Client: The target is a putative bacterial acyl-carrier protein: MSQRFRPAVREFIAENFLFRADAEIADDQSLLESGVMDSTGVLELIAFLETSYGISIEDEEIIPQNLDSVDAMTNYLARKLPVAA

The starting nanobody is: QVQLVESGGGLVQPGGSLRLSCAASGFDFGWSVMNWVRQPPGKGLEWVSAILLGGGTTYYADSVEGRFTIIRDNDKKMVYLQMTSLKTEDTAVYYCARVSLRRFMRHRGPVDPEGQGTQVTVSS

Here is the predicted structure of the unmutated complex.
């Protein structure tokens, strides 16, 4: 479940929001409150998720419970892209 | 439940100053674009100002730019509108309003208010 999405999500955050590749983030760390991303970063994150996974993120889904951490995003993606039985 | 409570309005002479406050609860305040909108007497809603999630990016209607300053405090869940050089045309009920980041970037305009508003009257 989390391994389906976690490596790509962490790589995107490191490459686009953490200027140095050796920077580390905890999987439950708030991306917005920590300053890792700003308003532009939220838009870039949405575009990344929609393009990479072929999903549509509704405006009502742009909330911290879905997008504000590695854990939140991996759980959100699992809900949007369930594994077929 | 979403609540937005505006305060700080009053009667002031032209050229005067006021600071409006908006207390927010019941939603992810730090993940909303916050706006001030106003309704002049007998007219529809007019967009005044917006402030993005981090507070570093602000937008103003041409009619208020240079005179009004929007500020947010995410820890206290407060939005402020510092108004200076007030004109009689600024007389209105002022509301704060929230909108998602993506909706704001698509369309900037008045957003339906959710609170009671605060009256600002600029008169000699």
């Amino acid at each position: 479940m989390s391994q389906r999405f976690r490596p790509a999500v962490r790589e995107f955050i490191a490459e686009n929001f953490l200027f140095r590749a050796d920077a580390e983030i905890a999987d439950d760390q708030s991306l917005l409150e920590s300053g890792v991303m700003d308003s532009t970063g939220v838009l870039e994150l949405i575009a990344f998720l929609e393009t990479s996974y072929g999903i549509s993120i509704e405006d009502e889904e742009i909330i911290p419970q879905n997008l504000d951490s590695v854990d939140a995003m991996t759980n959100y993606l699992a809900r949007k892209l369930p594994v077929a039985a | 439940q979403v609540q937005l409570v505006e305060s700080g309005g009053g009667l002031v002479q032209p050229g005067g100053s006021l600071r409006l406050s908006c207390a927010a609860s019941g939603f992810d305040f730090g993940w909303s674009v916050m706006n001030w909108v106003r309704q002049p007497p007998g007219k529809g809603l007019e967009w005044v100002s917006a402030i993005l999630l981090g507070g570093g990016t602000t937008y103003y209607a041409d009619s208020v730019e240079g005179r009004f300053t929007i500020i947010r405090d995410n820890d206290k869940k407060m939005v402020y509108l510092q108004m200076t050089s007030l004109k009689t045309e600024d007389t209105a009920v002022y509301y704060c309003a929230r909108v998602s980041l993506r909706r704001f970037m698509r369309h900037r305009g008045p957003v339906d208010p959710e609170g009671q508003g605060t009256q600002v009257t600029v008169s000699s």

Where do they meet?

Consultant: On a largely helical patch, where hydrophobic target residues such as Leu32, Val42 and Ile62 sit alongside Ser39 and the acidic Glu50 and Asp59. Numbering runs sequentially along each chain, not by an antibody scheme. Every structure and outcome here is a computed prediction, not a laboratory measurement.

Client: How does the binder substitution L101F affect the favourability of binding?

Consultant: It is predicted to drop sharply. Leu101 rests against target Ser39, Val42 and Leu43, whereas the variant cannot be placed reliably. A rigid aromatic ring may be too bulky for this helical surface.

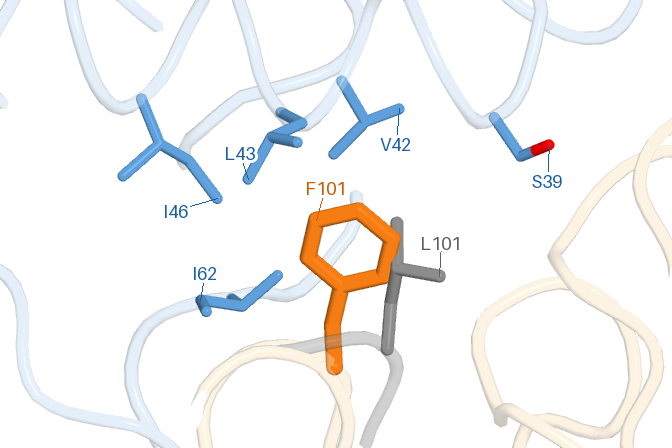
L101F near target Ser39, Val42 and Leu43, with the old side chain gray, the new one orange and target residues blue. Here and below, any dashes link polar atoms that lie close in one sampled model; some don't hold up in repeat predictions, and the text doesn't count them.

Client: How does P110L stack up against the reference, our best design so far?

Consultant: Roughly level in predicted binding. Neither proline nor leucine keeps a steady hold on the target here, so the starting design stays.

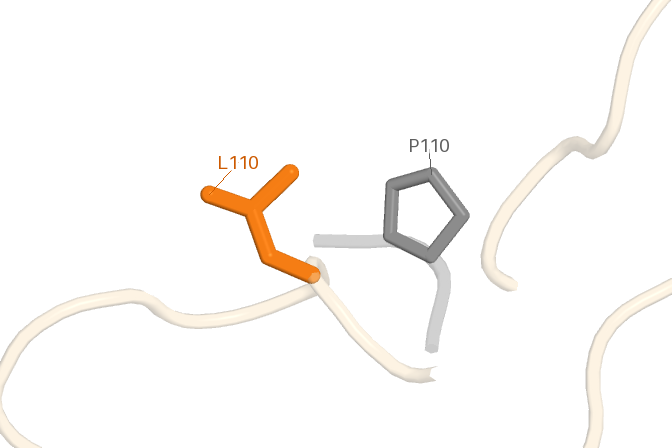
P110L, with the old binder overlaid on the new pose and no target residue close enough to draw.

Client: How do S100D and R102L change binding?

Consultant: They are predicted to erode it severely. Arg102 forms salt bridges with target Glu50 and Asp59 and hydrogen-bonds to the Ile57 backbone; leucine only packs against target Ile46 and Ile62. Ser100 grazes target Asp59, while Asp100 presses a like charge against it. Either substitution could hurt.

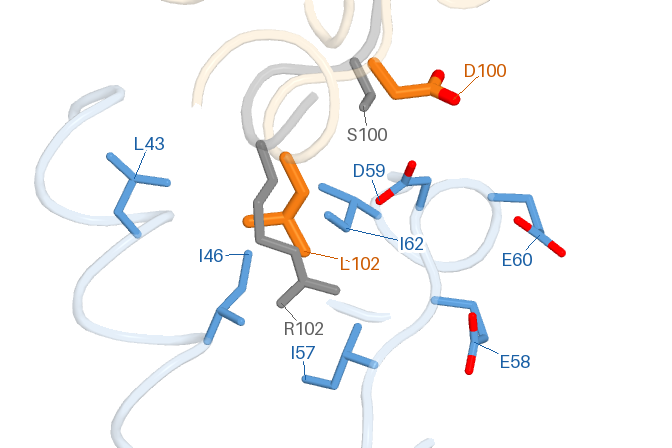
S100D and R102L near target Ile46, Asp59 and Ile62.

Client: What happens to favourability with L52D?

Consultant: It goes up in the prediction, making this the reference. Leu52 simply leans on target Ser39; aspartate keeps that contact and adds a hydrogen bond, and binder Leu53 now packs there too. A polar partner probably suits the serine better.

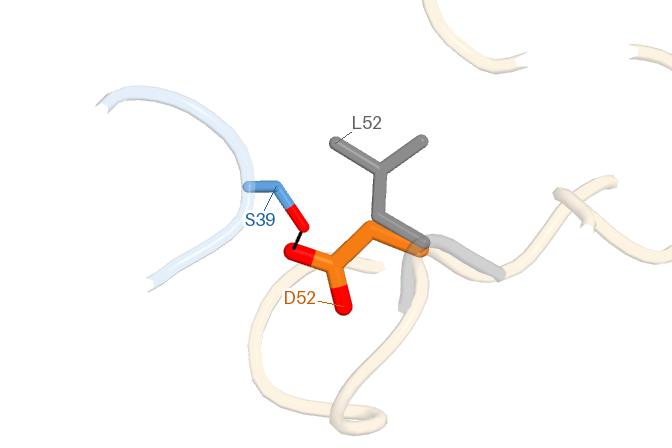
L52D beside target Ser39.

Client: How does L101I with R103S compare?

Consultant: Ahead in predicted binding, so both carry forward. Ile101 covers target Ser39, Val42 and Leu43 as leucine does, while Ser103 hydrogen-bonds to target Asp59, which Arg103 hardly reaches. The gain could come from that bond, isoleucine's different branching, or both.

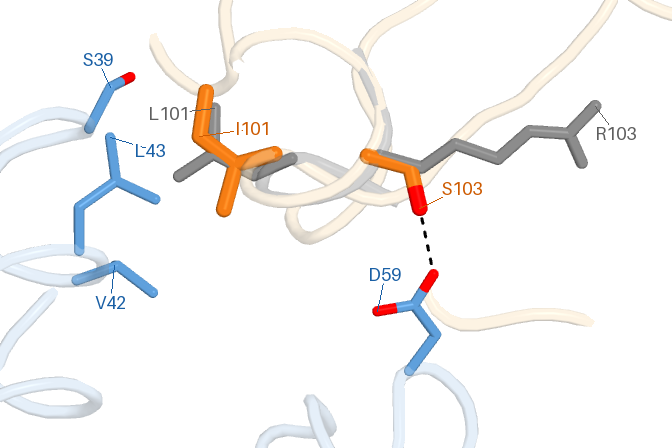
L101I and R103S with target Ser39, Val42, Leu43 and Asp59.

Client: What does W31I do to binding?

Consultant: It greatly weakens modelled binding. Trp31 spreads across the target's hydrophobic patch. Isoleucine retains target Leu32, Ile62, Ile63 and Pro64 but loses Met37, Val42, Leu67 and Asp68. Being hydrophobic is apparently not enough without the broad ring.

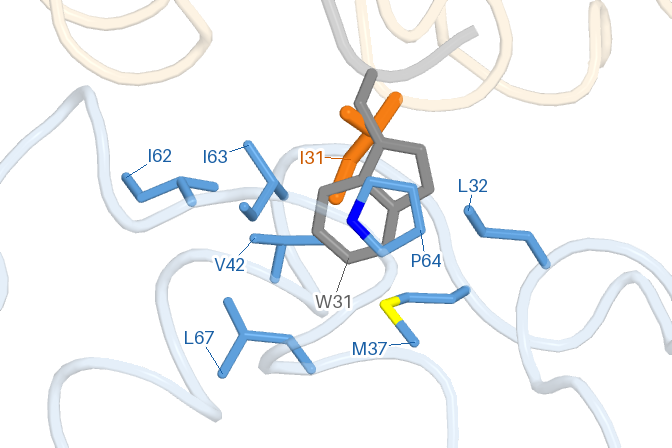
W31I amid target Leu32, Met37, Ile62 and Pro64.

Client: How is favourability affected by D28L with S103V?

Consultant: It is computed to fall steeply. In the reference, Asp28 lies against target Pro64 and Ser103 bonds to target Asp59. Valine lacks serine's hydroxyl, but the variant has no dependable pose, so the cause remains uncertain.

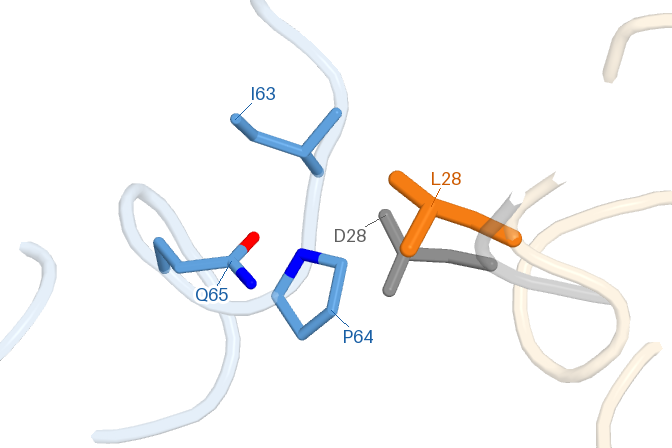
D28L near target Ile63, Pro64 and Gln65.

Client: Where does W31R with S100K stand against the reference?

Consultant: Far behind in predicted binding, with no trustworthy placement. Arginine puts a charge where Trp31 meets the hydrophobic patch, and lysine replaces the small Ser100 against target Asp59. Burying charge is plausibly costly, though the effects cannot be separated.

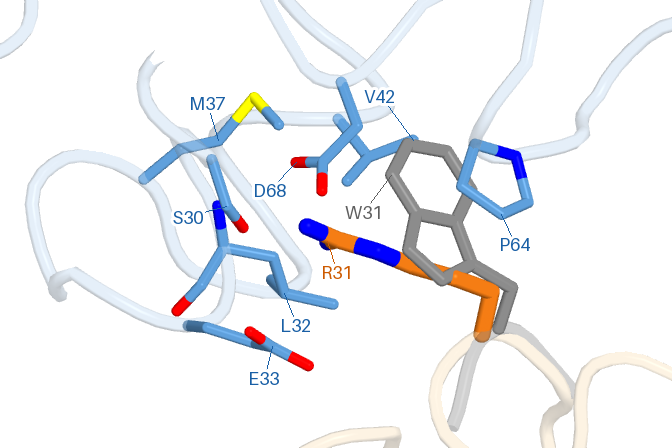
W31R overlaid on the earlier design's pose, near target Leu32, Met37, Val42 and Pro64.

Client: Briefly, how do S32F and S100N change binding?

Consultant: They boost predicted binding, and both join the reference. Binder position 32 has no stable target contact before or after, and Asn100 sits against target Asp59 as serine does. The contacts don't explain this gain.

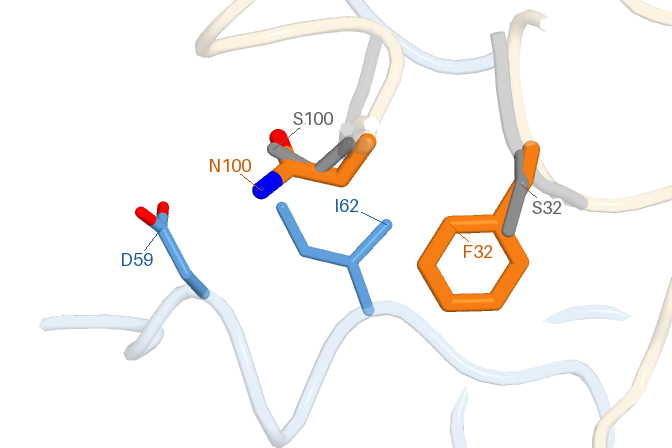
S32F and S100N, with target Asp59 and Ile62.

Client: How does favourability respond to R102L alone?

Consultant: It is predicted to plunge. Leucine keeps target Ile62 but gives up Leu43, the Glu50 and Asp59 salt bridges, and the Ile57 backbone bond. This isolates Arg102, whose charged, hydrogen-bonding tip seems well matched to the acidic surface.

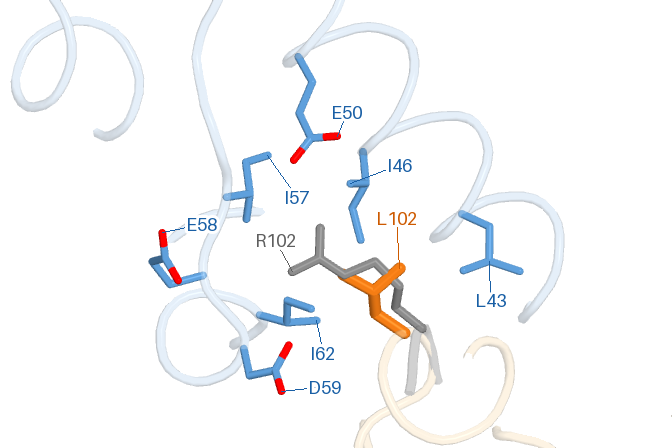
R102L among target Glu50, Ile57, Asp59 and Ile62.

Client: How does N100Q with S103R stack up?

Consultant: Behind the reference in modelled binding. Gln100 still meets target Asp59, but Arg103 loses serine's hydrogen bond to it. Elsewhere, binder Trp31 loses target Leu32, and binder Ile101 loses target Leu43. The longer side chains may shift the fit.

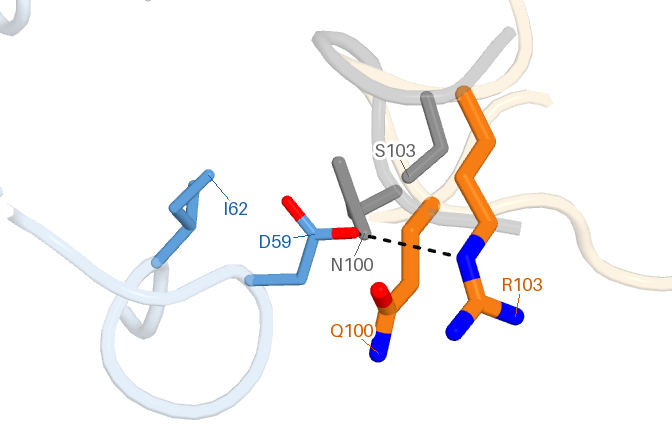
N100Q and S103R near target Asp59 and Ile62.

Client: What do G30D and N100Y do to binding?

Consultant: They are expected to erode it heavily. Gly30 only brushes target Leu32; aspartate packs there but brings its negative charge near target Glu33. Tyr100 keeps target Asp59 and extends to Glu60. Repulsion, bulk or both may outweigh the added contact.

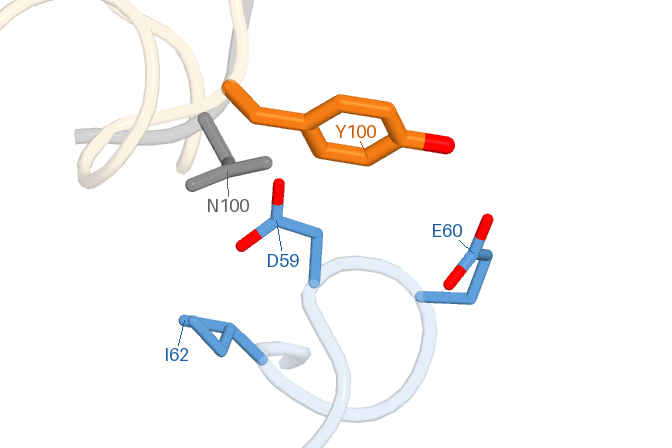
N100Y beside target Asp59, Glu60 and Ile62.

Client: Does G56R alter favourability?

Consultant: It is essentially unaffected in the prediction, so Gly56 stays. Glycine makes no lasting contact, and arginine merely skims target Asp38. Opposite charges come near each other without forming a salt bridge.

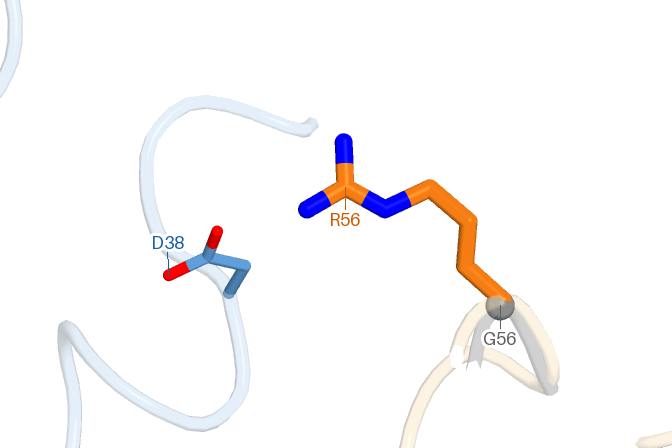
G56R near target Asp38.

Client: How does N100Y with R102I compare with the reference?

Consultant: Far behind in computed binding. Tyr100 again adds target Glu60, while Ile102 lies against target Ile46 and Ile62 without arginine's salt bridges or backbone bond. That echoes R102L, although tyrosine may contribute.

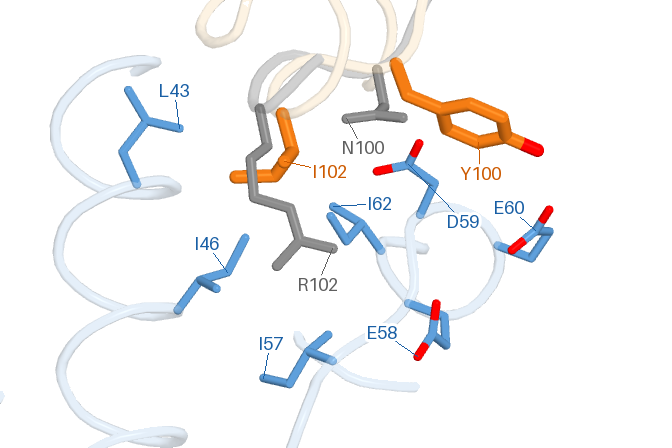
N100Y and R102I with target Ile46, Asp59, Glu60 and Ile62.

Client: How does G54L change binding?

Consultant: It leaves predicted binding about as is, and is not kept. Gly54 grazes target Ser39, whereas leucine settles against target Leu32 and Asp38. The contacts don't reveal why this extra packing brings no clear benefit.

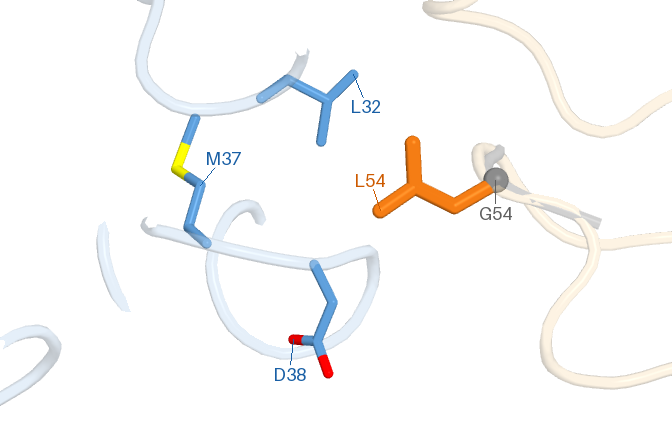
G54L near target Leu32, Met37 and Asp38.

Client: What happens to favourability with I101L and P110R?

Consultant: It goes down in the model. Leu101 touches the same target residues as isoleucine, Ser39, Val42 and Leu43, and binder position 110 still makes no consistent contact. Isoleucine may fit better, but an indirect effect of Arg110 cannot be excluded.

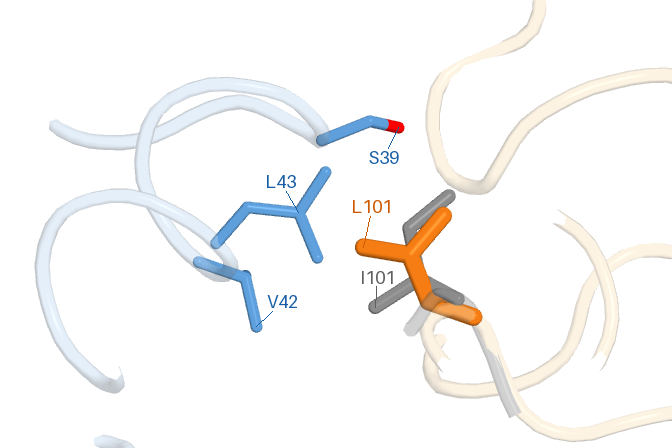
I101L against target Ser39, Val42 and Leu43.

Client: Where does D52S with R102K stand?

Consultant: Far behind the reference in predicted binding. Ser52 loses aspartate's hydrogen bond to target Ser39. Lys102 preserves the links to target Glu50, Ile57 and Ile62, but loses Leu43 and the Asp59 salt bridge. Lysine's compact tip may not span the acids as arginine's does, though either substitution could be responsible.

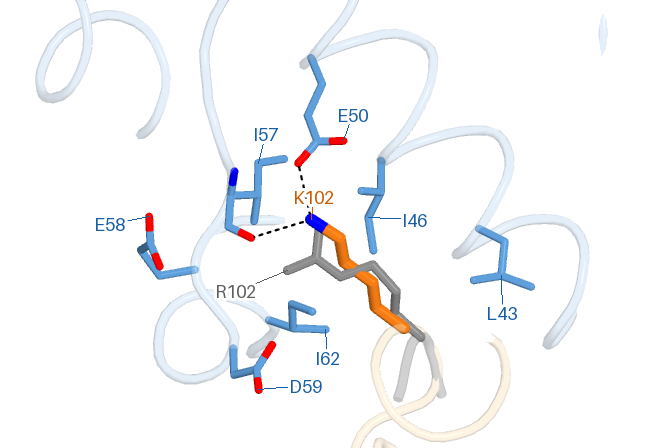
R102K among target Glu50, Ile57, Asp59 and Ile62.

Client: How do N100S and R102L change binding?

Consultant: They sharply erode modelled binding. Ser100 scarcely reaches target Asp59, where asparagine packs. Leu102 touches target Asp59 and Ile62 but cannot replace arginine's polar bonds. Given R102L alone, losing arginine is probably sufficient.

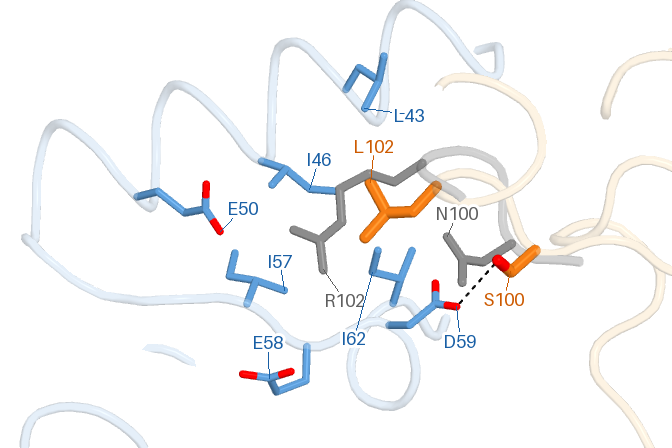
N100S and R102L near target Glu50, Asp59 and Ile62.

Client: Which design is best overall?

Consultant: The one carrying S32F, L52D, S100N, L101I and R103S: QVQLVESGGGLVQPGGSLRLSCAASGFDFGWFVMNWVRQPPGKGLEWVSAIDLGGGTTYYADSVEGRFTIIRDNDKKMVYLQMTSLKTEDTAVYYCARVNIRSFMRHRGPVDPEGQGTQVTVSS

It is predicted to bind far better than the start, and its interface is modelled with confidence.

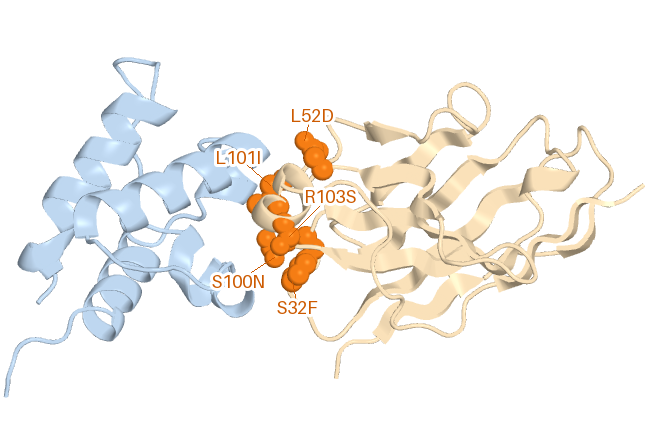
The whole final complex, with the target pale blue, the binder pale orange and side chains that differ from the start as orange spheres.

Client: What does this target want from a binder?

Consultant: The predictions favour a broad aromatic Trp31 on the hydrophobic patch and Arg102 bridging target Glu50 and Asp59. At target Ser39, they favour a hydrogen-bond acceptor, Asp52, alongside the backbone bond from binder Leu53.

They also favour branched, aliphatic Ile101 against target Val42 and Leu43, and compact, polar Asn100 and Ser103 beside target Asp59. Those binder residues, like Phe32, arrive in paired substitutions, so their individual value is uncertain.

Avoid shrinking Trp31, making binder position 102 hydrophobic or putting phenylalanine at 101. Be wary, too, of long side chains at binder position 100 and new negative charges beside target Glu33 or Asp59.